The binder covers a largely helical face of its target, a hemerythrin family protein. One end of this surface is rich in lysine and arginine, the middle exposes leucine and isoleucine side chains, and the other end offers serines and asparagines beside a loop.

Target sequence: MSNCKTIVWSEELTVNEGRIDNQHKEIFEIINSFVFENEINSGAAKLAELLSKLTDYSLVHFKEEEHYMKVNKFPHIAEHRALHKYYIKRVALFNLNYSNIIPTNSDEVCEFLIKWWIKHILEQDFKYKLHIDQIR

The starting design is a 64-residue minibinder with three helices, the first of which makes most of the contacts.

Starting binder sequence: NNDDDKDELEYRAVRLITQFAKRRRGKSKLSKKEQLKEFEEFLKELGYSDKEIKDMMDVAKEII

Predicted structure:
Amino acid sequence: MSNCKTIVWSEELTVNEGRIDNQHKEIFEIINSFVFENEINSGAAKLAELLSKLTDYSLVHFKEEEHYMKVNKFPHIAEHRALHKYYIKRVALFNLNYSNIIPTNSDEVCEFLIKWWIKHILEQDFKYKLHIDQIR
Amino acid sequence: NNDDDKDELEYRAVRLITQFAKRRRGKSKLSKKEQLKEFEEFLKELGYSDKEIKDMMDVAKEII
Repeated sequence: MSNCKTIVWSEELTVNEGRIDNQHKEIFEIINSFVFENEINSGAAKLAELLSKLTDYSLVHFKEEEHYMKVNKFPHIAEHRALHKYYIKRVALFNLNYSNIIPTNSDEVCEFLIKWWIKHILEQDFKYKLHIDQIR
Repeated sequence: NNDDDKDELEYRAVRLITQFAKRRRGKSKLSKKEQLKEFEEFLKELGYSDKEIKDMMDVAKEII
């Protein structure tokens, strides 16, 4: 069953760093645009456009987040970066599939985006949050 | 260091694939092999060196 529905950033998702929290909020807004455009059947070109926007913003965010982890000496940066690389490659493939013959299930793409970001923040970003909170 | 350079290559390759995908919208559909060939030509148009193109194409083959 598809769970392609709007997501809302709440204080439960804070990593105790305002710049990163704001970037997560912006990512949620782009995903919510994808949710909306998918719901009204806007078509592959519009969804691909949103994936491009999401990728461009995610690359900026991941570089800033990885720098934040490095400056604060988070010990598991390499593992965290591998998850970022996995996500970016998957989204790039979804984007290309919308301009190809290969069928793409937009509900499954939407569900992937929502699940990945919420799970990544709560399970992975929280690791550096807890590390940095302990050394502050 | 070399690990940081490899990570930057992958991020740059993904950014370029995303730009290529934007260029492809509204055009005729391509097979996987045709997409890889057109992406390589896209990189040549942008003026990348032969080594940079080879490295980026290795990343593209993992994705496409």

All structures and binding outcomes here are computed predictions, and none comes from an experiment. Each mutant is built on the best design so far, called the template, and compared with it. Substitutions are always in the binder.

## Mutant 1: V14A and R25E

V14 in helix 1 rests on target I88, while R25 in the following loop hydrogen-bonds to target S52 and the A48 backbone. What is modeled here is V14A with R25E, and the pair appears to impair binding. A14 still meets I88, but E25 only grazes target A45 and S99. Losing the arginine's hydrogen bonds is a likely cost, although the smaller side chain at position 14 may contribute.

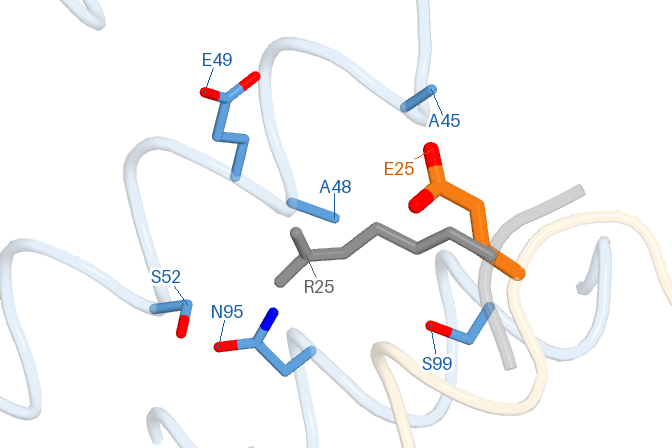
R25E near target A45, A48, S52 and S99, with the old side chain in gray, the new one in orange and target residues in blue. Here and below, any dashes link polar atoms that lie close in one sampled model; the text counts only contacts that most of the models share.

## Mutant 2: Q35N and I64Y

Q35 in helix 2 hydrogen-bonds to target N100, and the terminal I64 lies against target L96. With Q35N and I64Y in place, the target is predicted to be engaged less well than by the template. Y64 keeps the L96 contact, whereas N35 loses the hydrogen bond and only brushes L96. Asparagine may be too short to reach N100, but its effect cannot be separated from the tyrosine's.

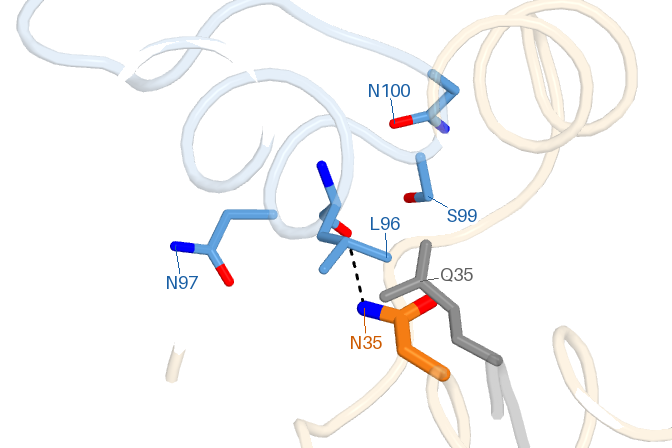
Q35N with target L96, N97, S99 and N100.

## Mutant 3: A21S

A21S adds a hydroxyl to a helix 1 alanine that sits against target L96. This variant is predicted to lose affinity. S21 touches target N95 and L96 and makes a backbone hydrogen bond to target S99, but binder I17 leaves L96 and binder I63 leaves target L93. The new polar contacts may not repay the lost hydrophobic packing, and serine also favors a helix less than alanine does.

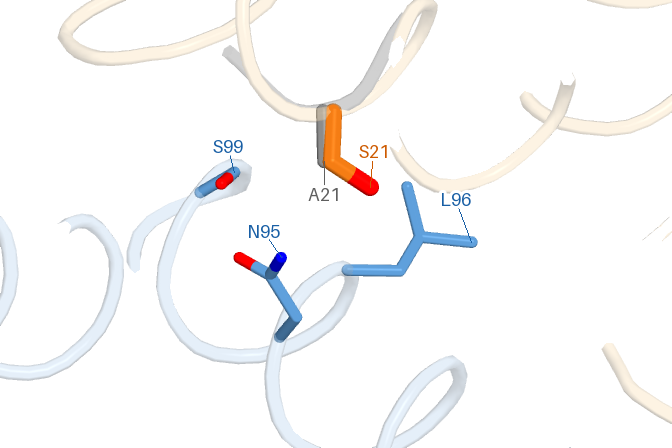
A21S beside target N95, L96 and S99.

## Mutant 4: D7K and V14W

In helix 1, D7 forms salt bridges with target R81 and K85, and V14 contacts target I88. Modeled together, D7K and V14W appear to impair binding severely. The binder cannot be placed reliably, so its new contacts are unknown. A lysine facing positive charges and a tryptophan crowded into a valine's space are both plausible causes.

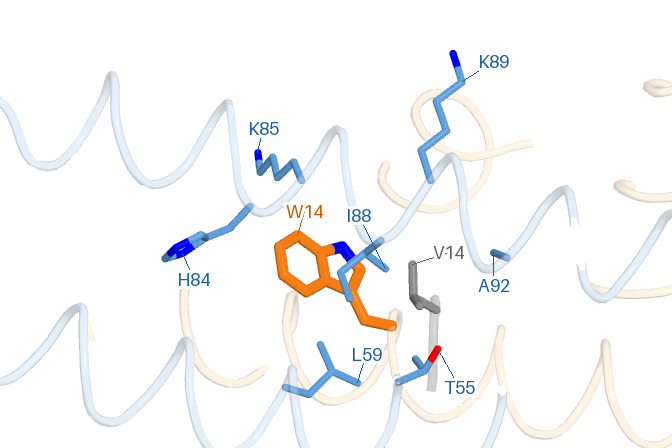
V14W among target T55, L59, H84, I88 and A92.

## Mutant 5: A21N and R25P

Binder A21 touches target L96, and binder R25 bonds to target A48 and S52. With A21N and R25P in place, predicted engagement is far poorer than with the template, and no dependable bound arrangement emerges. Proline cannot replace the arginine's hydrogen bonds and restricts the loop backbone, while asparagine brings a polar group next to a leucine. Either could be responsible.

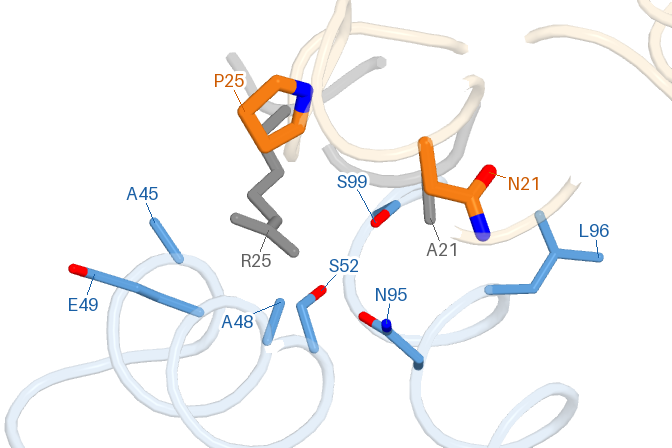
R25P and A21N with target A48, S52, N95, L96 and S99.

## Mutant 6: E8Q and L30Q

E8 in helix 1 pairs with target K63, while L30 in the loop after that helix just reaches target N100. The variant carrying E8Q and L30Q is expected to lose affinity. Neither glutamine holds a lasting contact with the target. The missing salt bridge is one possible reason, and replacing a hydrophobic loop residue is another.

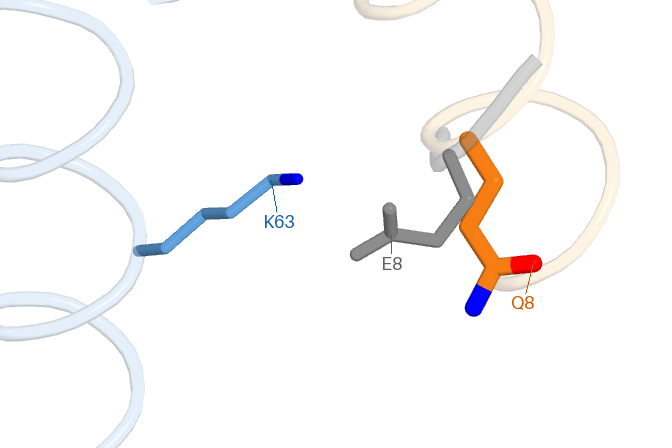
E8Q and target K63.

## Mutant 7: D4E

D4, near the start of helix 1, makes salt bridges with target K70 and R81. The substitution modeled is D4E, and it appears to leave binding about the same. E4 pairs with K70 but no longer with R81. This edge of the interface seems to accept either acidic side chain, and the template keeps D4.

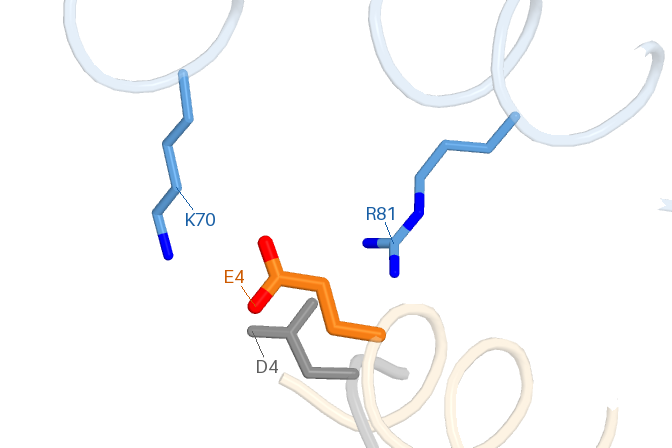
D4E with target K70 and R81.

## Mutant 8: L30Q

L30Q now comes alone, replacing the loop leucine that skims target N100. With it in place, the target is predicted to be held less well than by the template. Q30 skims N100 too, while binder D4 loses target K70 and binder Y11 loses target K63. The local contacts do not explain the result, though leucine may help shape the loop. Mutant 6 therefore cannot establish that E8Q is harmful.

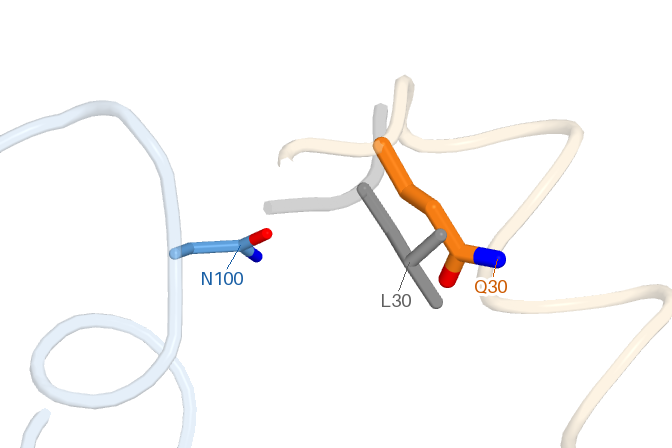
L30Q next to target N100.

## Mutant 9: E10D

E10D shortens a helix 1 glutamate that lies against target K85 and forms salt bridges with it and target K89. The variant shows a large gain in predicted affinity. D10 keeps these salt bridges and now also packs against K89, and binder R24 gains a hydrogen bond to target N100. The shorter, less flexible side chain probably fits more snugly against the lysines while supplying the same charge. This mutant becomes the template.

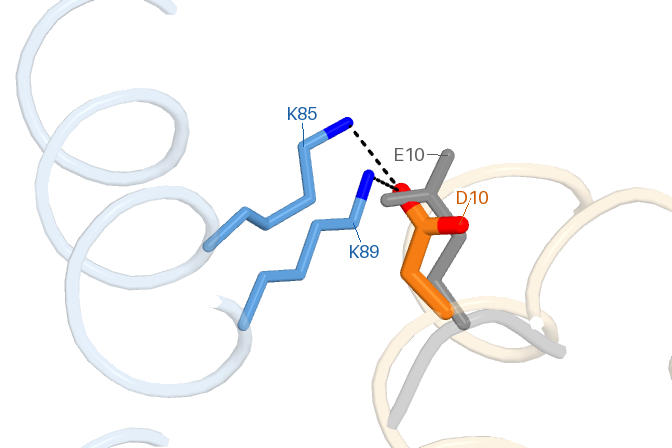
E10D with target K85 and K89.

## Mutant 10: T18F and F20V

In helix 1, T18 sits against target S52 and T55, and F20 against target L96. What is modeled in this case is T18F with F20V, and binding appears to suffer greatly. There is no trustworthy complex to inspect. Phenylalanine may be too bulky for the threonine's site, and valine may cover L96 poorly while weakening the helix.

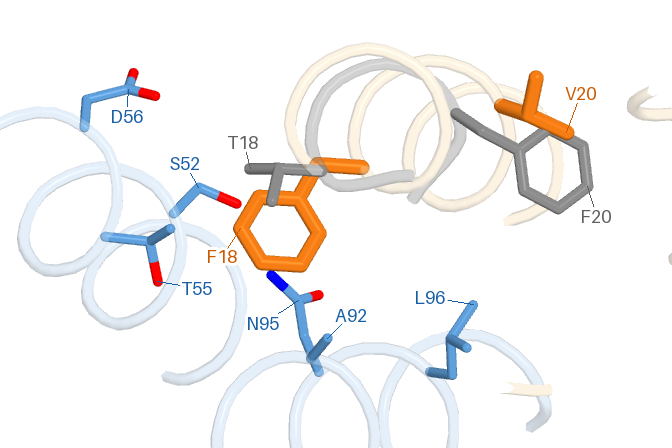
T18F and F20V with target S52, T55, D56 and L96.

## Mutant 11: V14A and I64V

In the template, V14 contacts target I88 and K89, and I64 contacts target L96. With V14A and I64V in place, computed engagement falls below the template's. A14 retains only I88, V64 makes just glancing contact with target L93 and L96, and binder R25 loses a hydrogen bond to target S99. Both substitutions remove nonpolar surface, so thinner packing is a reasonable explanation.

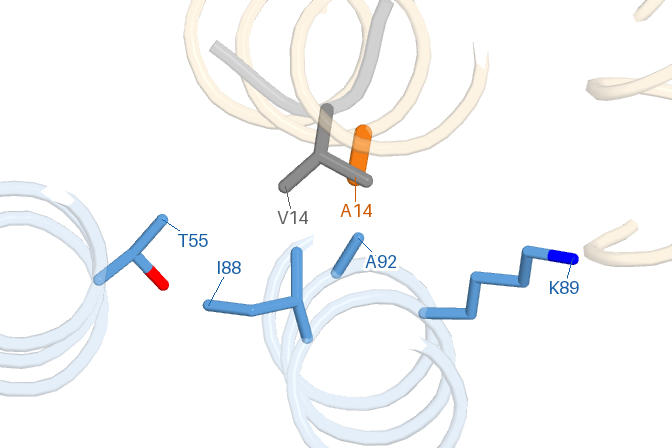
V14A among target T55, I88, K89 and A92.

## Mutant 12: F20V and R24T

Binder F20 leans on target L96, and R24 at the end of helix 1 hydrogen-bonds to target N100. The F20V and R24T variant is predicted to lose much of its affinity, and its position on the target is uncertain. Both new side chains are shorter and branch close to the backbone, which could cost reach and helix stability. Sharing F20V with mutant 10 casts suspicion on that substitution without isolating it.

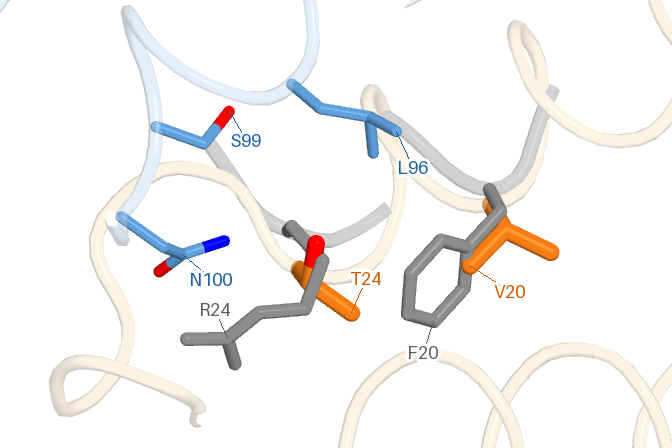
R24T and F20V near target L96, S99 and N100.

## Mutant 13: D3Q and Q35M

D3 in helix 1 has no stable partner on the target, while Q35 in helix 2 touches and hydrogen-bonds to target N100. When D3Q and Q35M are modeled, they appear to enhance binding. Q3 brushes target K85, and M35 lies against N100. Binder L30 gains a backbone hydrogen bond to N100 as binder R24 loses its bond to that residue.

Methionine keeps the reach that asparagine lacks in mutant 2, so length may matter more than polarity here, although D3Q could share the credit. Both substitutions join E10D in the template.

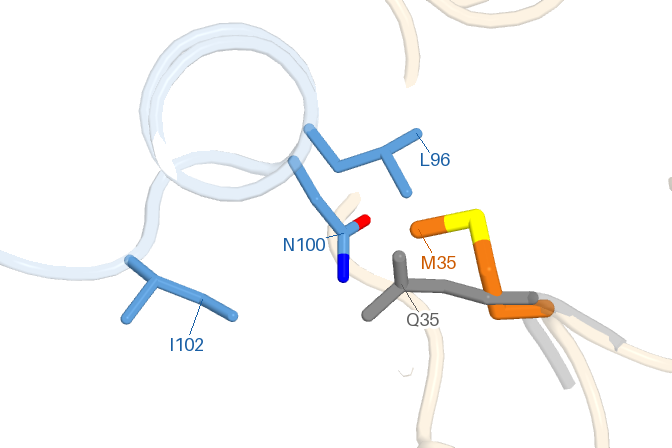
Q35M with target L96, N100 and I102.

## Mutant 14: Y11N and R15L

Y11 in helix 1 nestles among target L59, E66, K85 and I88 and hydrogen-bonds to E66. R15, a turn further along, touches L59. With Y11N and R15L in place, the target is predicted to be engaged far less well than by the template. Both new residues contact L59, but N11 loses the tyrosine's other partners. Binder T18 also leaves target T55, and binder R25 loses its bonds to target A48 and S52. Removal of the aromatic ring is the likelier cause, though it is not tested alone.

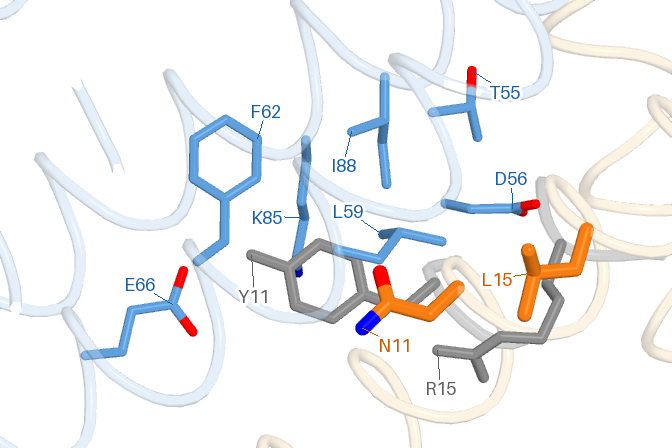
Y11N and R15L with target L59, E66, K85 and I88.

## Mutant 15: K29P

K29P replaces a loop lysine in light contact with target N100, I101 and I102. The variant is expected to keep roughly the same affinity. P29 settles against I101, which suggests that this position tolerates a rigid residue and does not need a positive charge. The substitution is not carried forward.

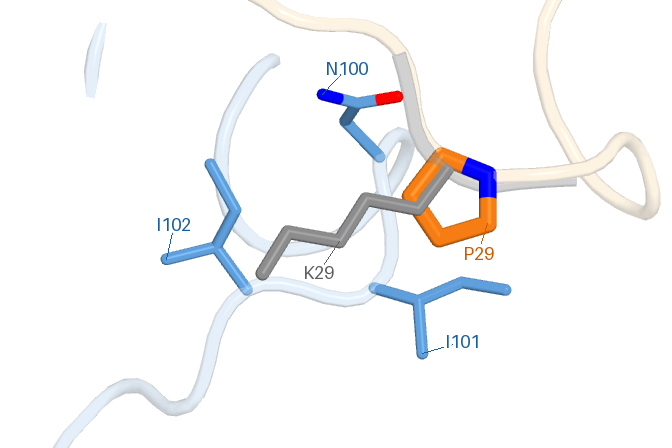
K29P beside target N100, I101 and I102.

## Mutant 16: R15A and A60M

R15 in helix 1 lies against target L59, and A60 in helix 3 makes no consistent target contact. The modeled changes are R15A and A60M, and together they appear to strengthen binding. A15 hardly reaches L59, while M60 now packs against target L96. Binder I64 gives up L96, and binder V14 gives up target K89.

Methionine may cover the exposed leucine more effectively, and removing the arginine may ease repulsion from target K63, which is close to it in the starting design. Neither effect is isolated, and both substitutions enter the template.

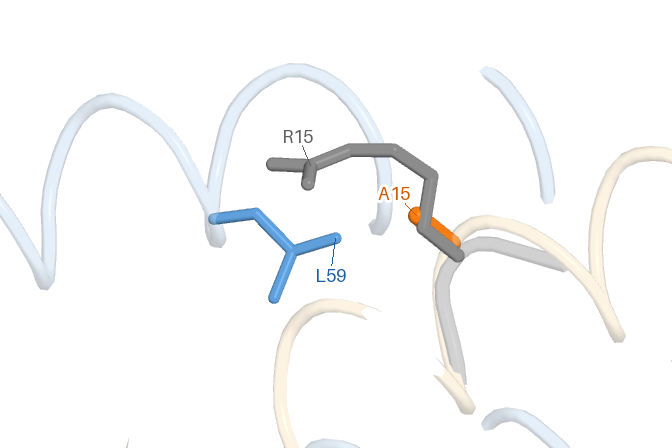
R15A and target L59.

## Mutant 17: V14G

V14G removes the helix 1 side chain that rests on target I88. With it in place, modeled engagement is weaker than the template's. G14 only grazes target I88 and A92. Other helix 1 residues pick up contacts, but binder E62 and I63 lose their packing against target K89 and L93, respectively. Glycine probably leaves a gap and loosens the helix, in line with the predicted losses for the mutants containing V14A.

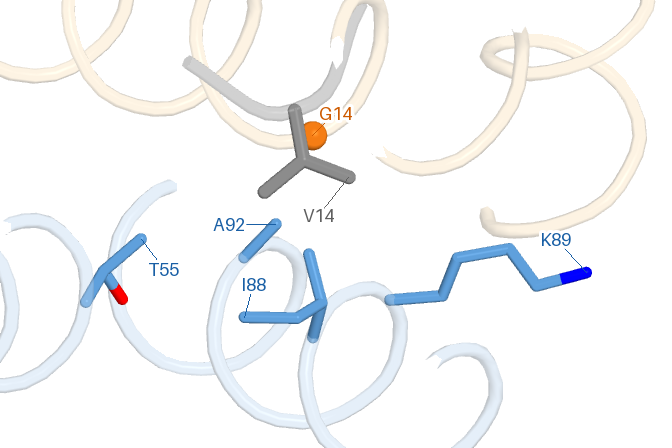
V14G among target T55, I88, K89 and A92.

## Mutant 18: D4E and M60L

Binder D4 pairs with target R81, and binder M60 covers target L96. The variant with D4E and M60L roughly keeps its predicted affinity. E4 is only loosely in touch with target K70 and R81, as is L60 with L96. The looser contacts do not explain the unchanged outcome, but they suggest that neither original contact is essential. The template stays as it is.

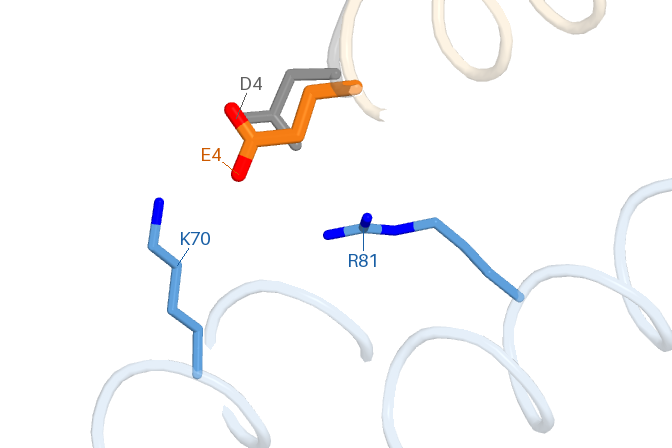
D4E near target K70 and R81.

## Mutant 19: A21Q and K29R

A21 in helix 1 makes a backbone hydrogen bond to target S99, and K29 in the loop now rests on target N100. What is modeled is A21Q with K29R, and it appears to impair binding. R29 keeps the N100 contact, while Q21 touches target N95 and L96 and hydrogen-bonds to N95 and the target A92 backbone. Binder R25, however, loses its bonds to N95 and S99 and picks up target E49. Glutamine may displace this arginine, although a contribution from K29R cannot be excluded. Neither substitution is kept.

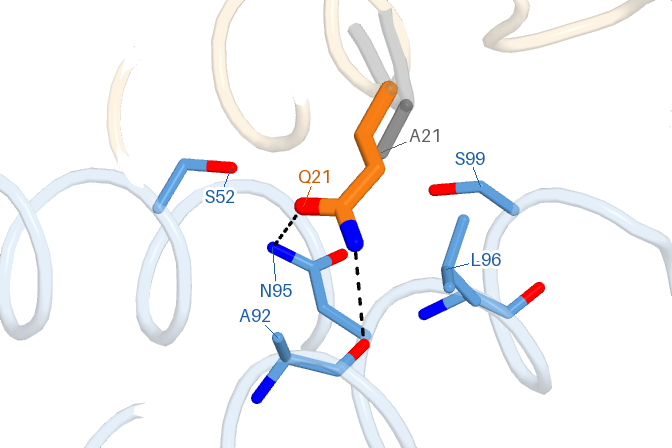
A21Q with target S52, A92, N95, L96 and S99.

## The resulting design and what the target favors

The best design is mutant 16, which carries D3Q, E10D, R15A, Q35M and A60M. It is predicted to bind far better than the starting design, and its interface is modeled with confidence.

Final binder sequence: NNQDDKDELDYRAVALITQFAKRRRGKSKLSKKEMLKEFEEFLKELGYSDKEIKDMMDVMKEII

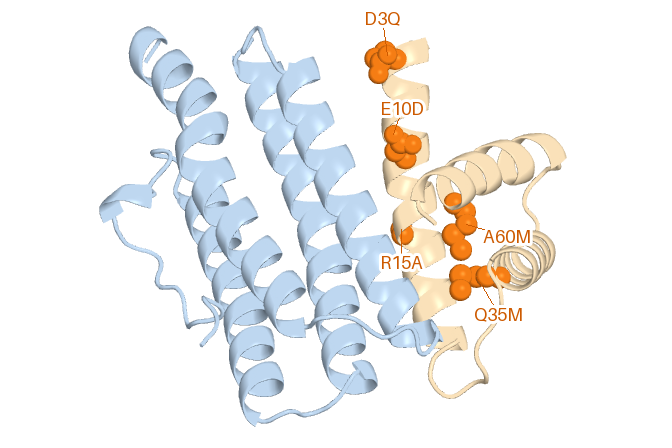
The whole final complex, with the target in pale blue, the binder in pale orange and side chains that differ from the start as orange spheres.

The predictions favor acidic residues early in helix 1, facing target K63, R81, K85 and K89. Aspartate at binder position 10 is the clearest single improvement, D7 and E8 add salt bridges, and position 4 accepts either acid. In the middle of the interface, they favor aromatic Y11 reaching target L59, E66 and I88, a medium-sized hydrophobic residue at binder position 14, and compact side chains at 18 and 21.

Around target L93 and L96, the preferred design presents nonpolar I17, F20, M60 and I63, with leucine also tolerated at 60. Its R25 supplies long-reaching hydrogen bonds to target S52, N95 and S99, while hydrophobic L30 and a long side chain at 35 sit by target N100.

Single substitutions argue against glycine at binder position 14, serine at 21 and glutamine at 30. Paired substitutions, with less certainty about the cause, argue against a positive charge at 7, large aromatic rings at 14 or 18, and giving up Y11, F20 or R25.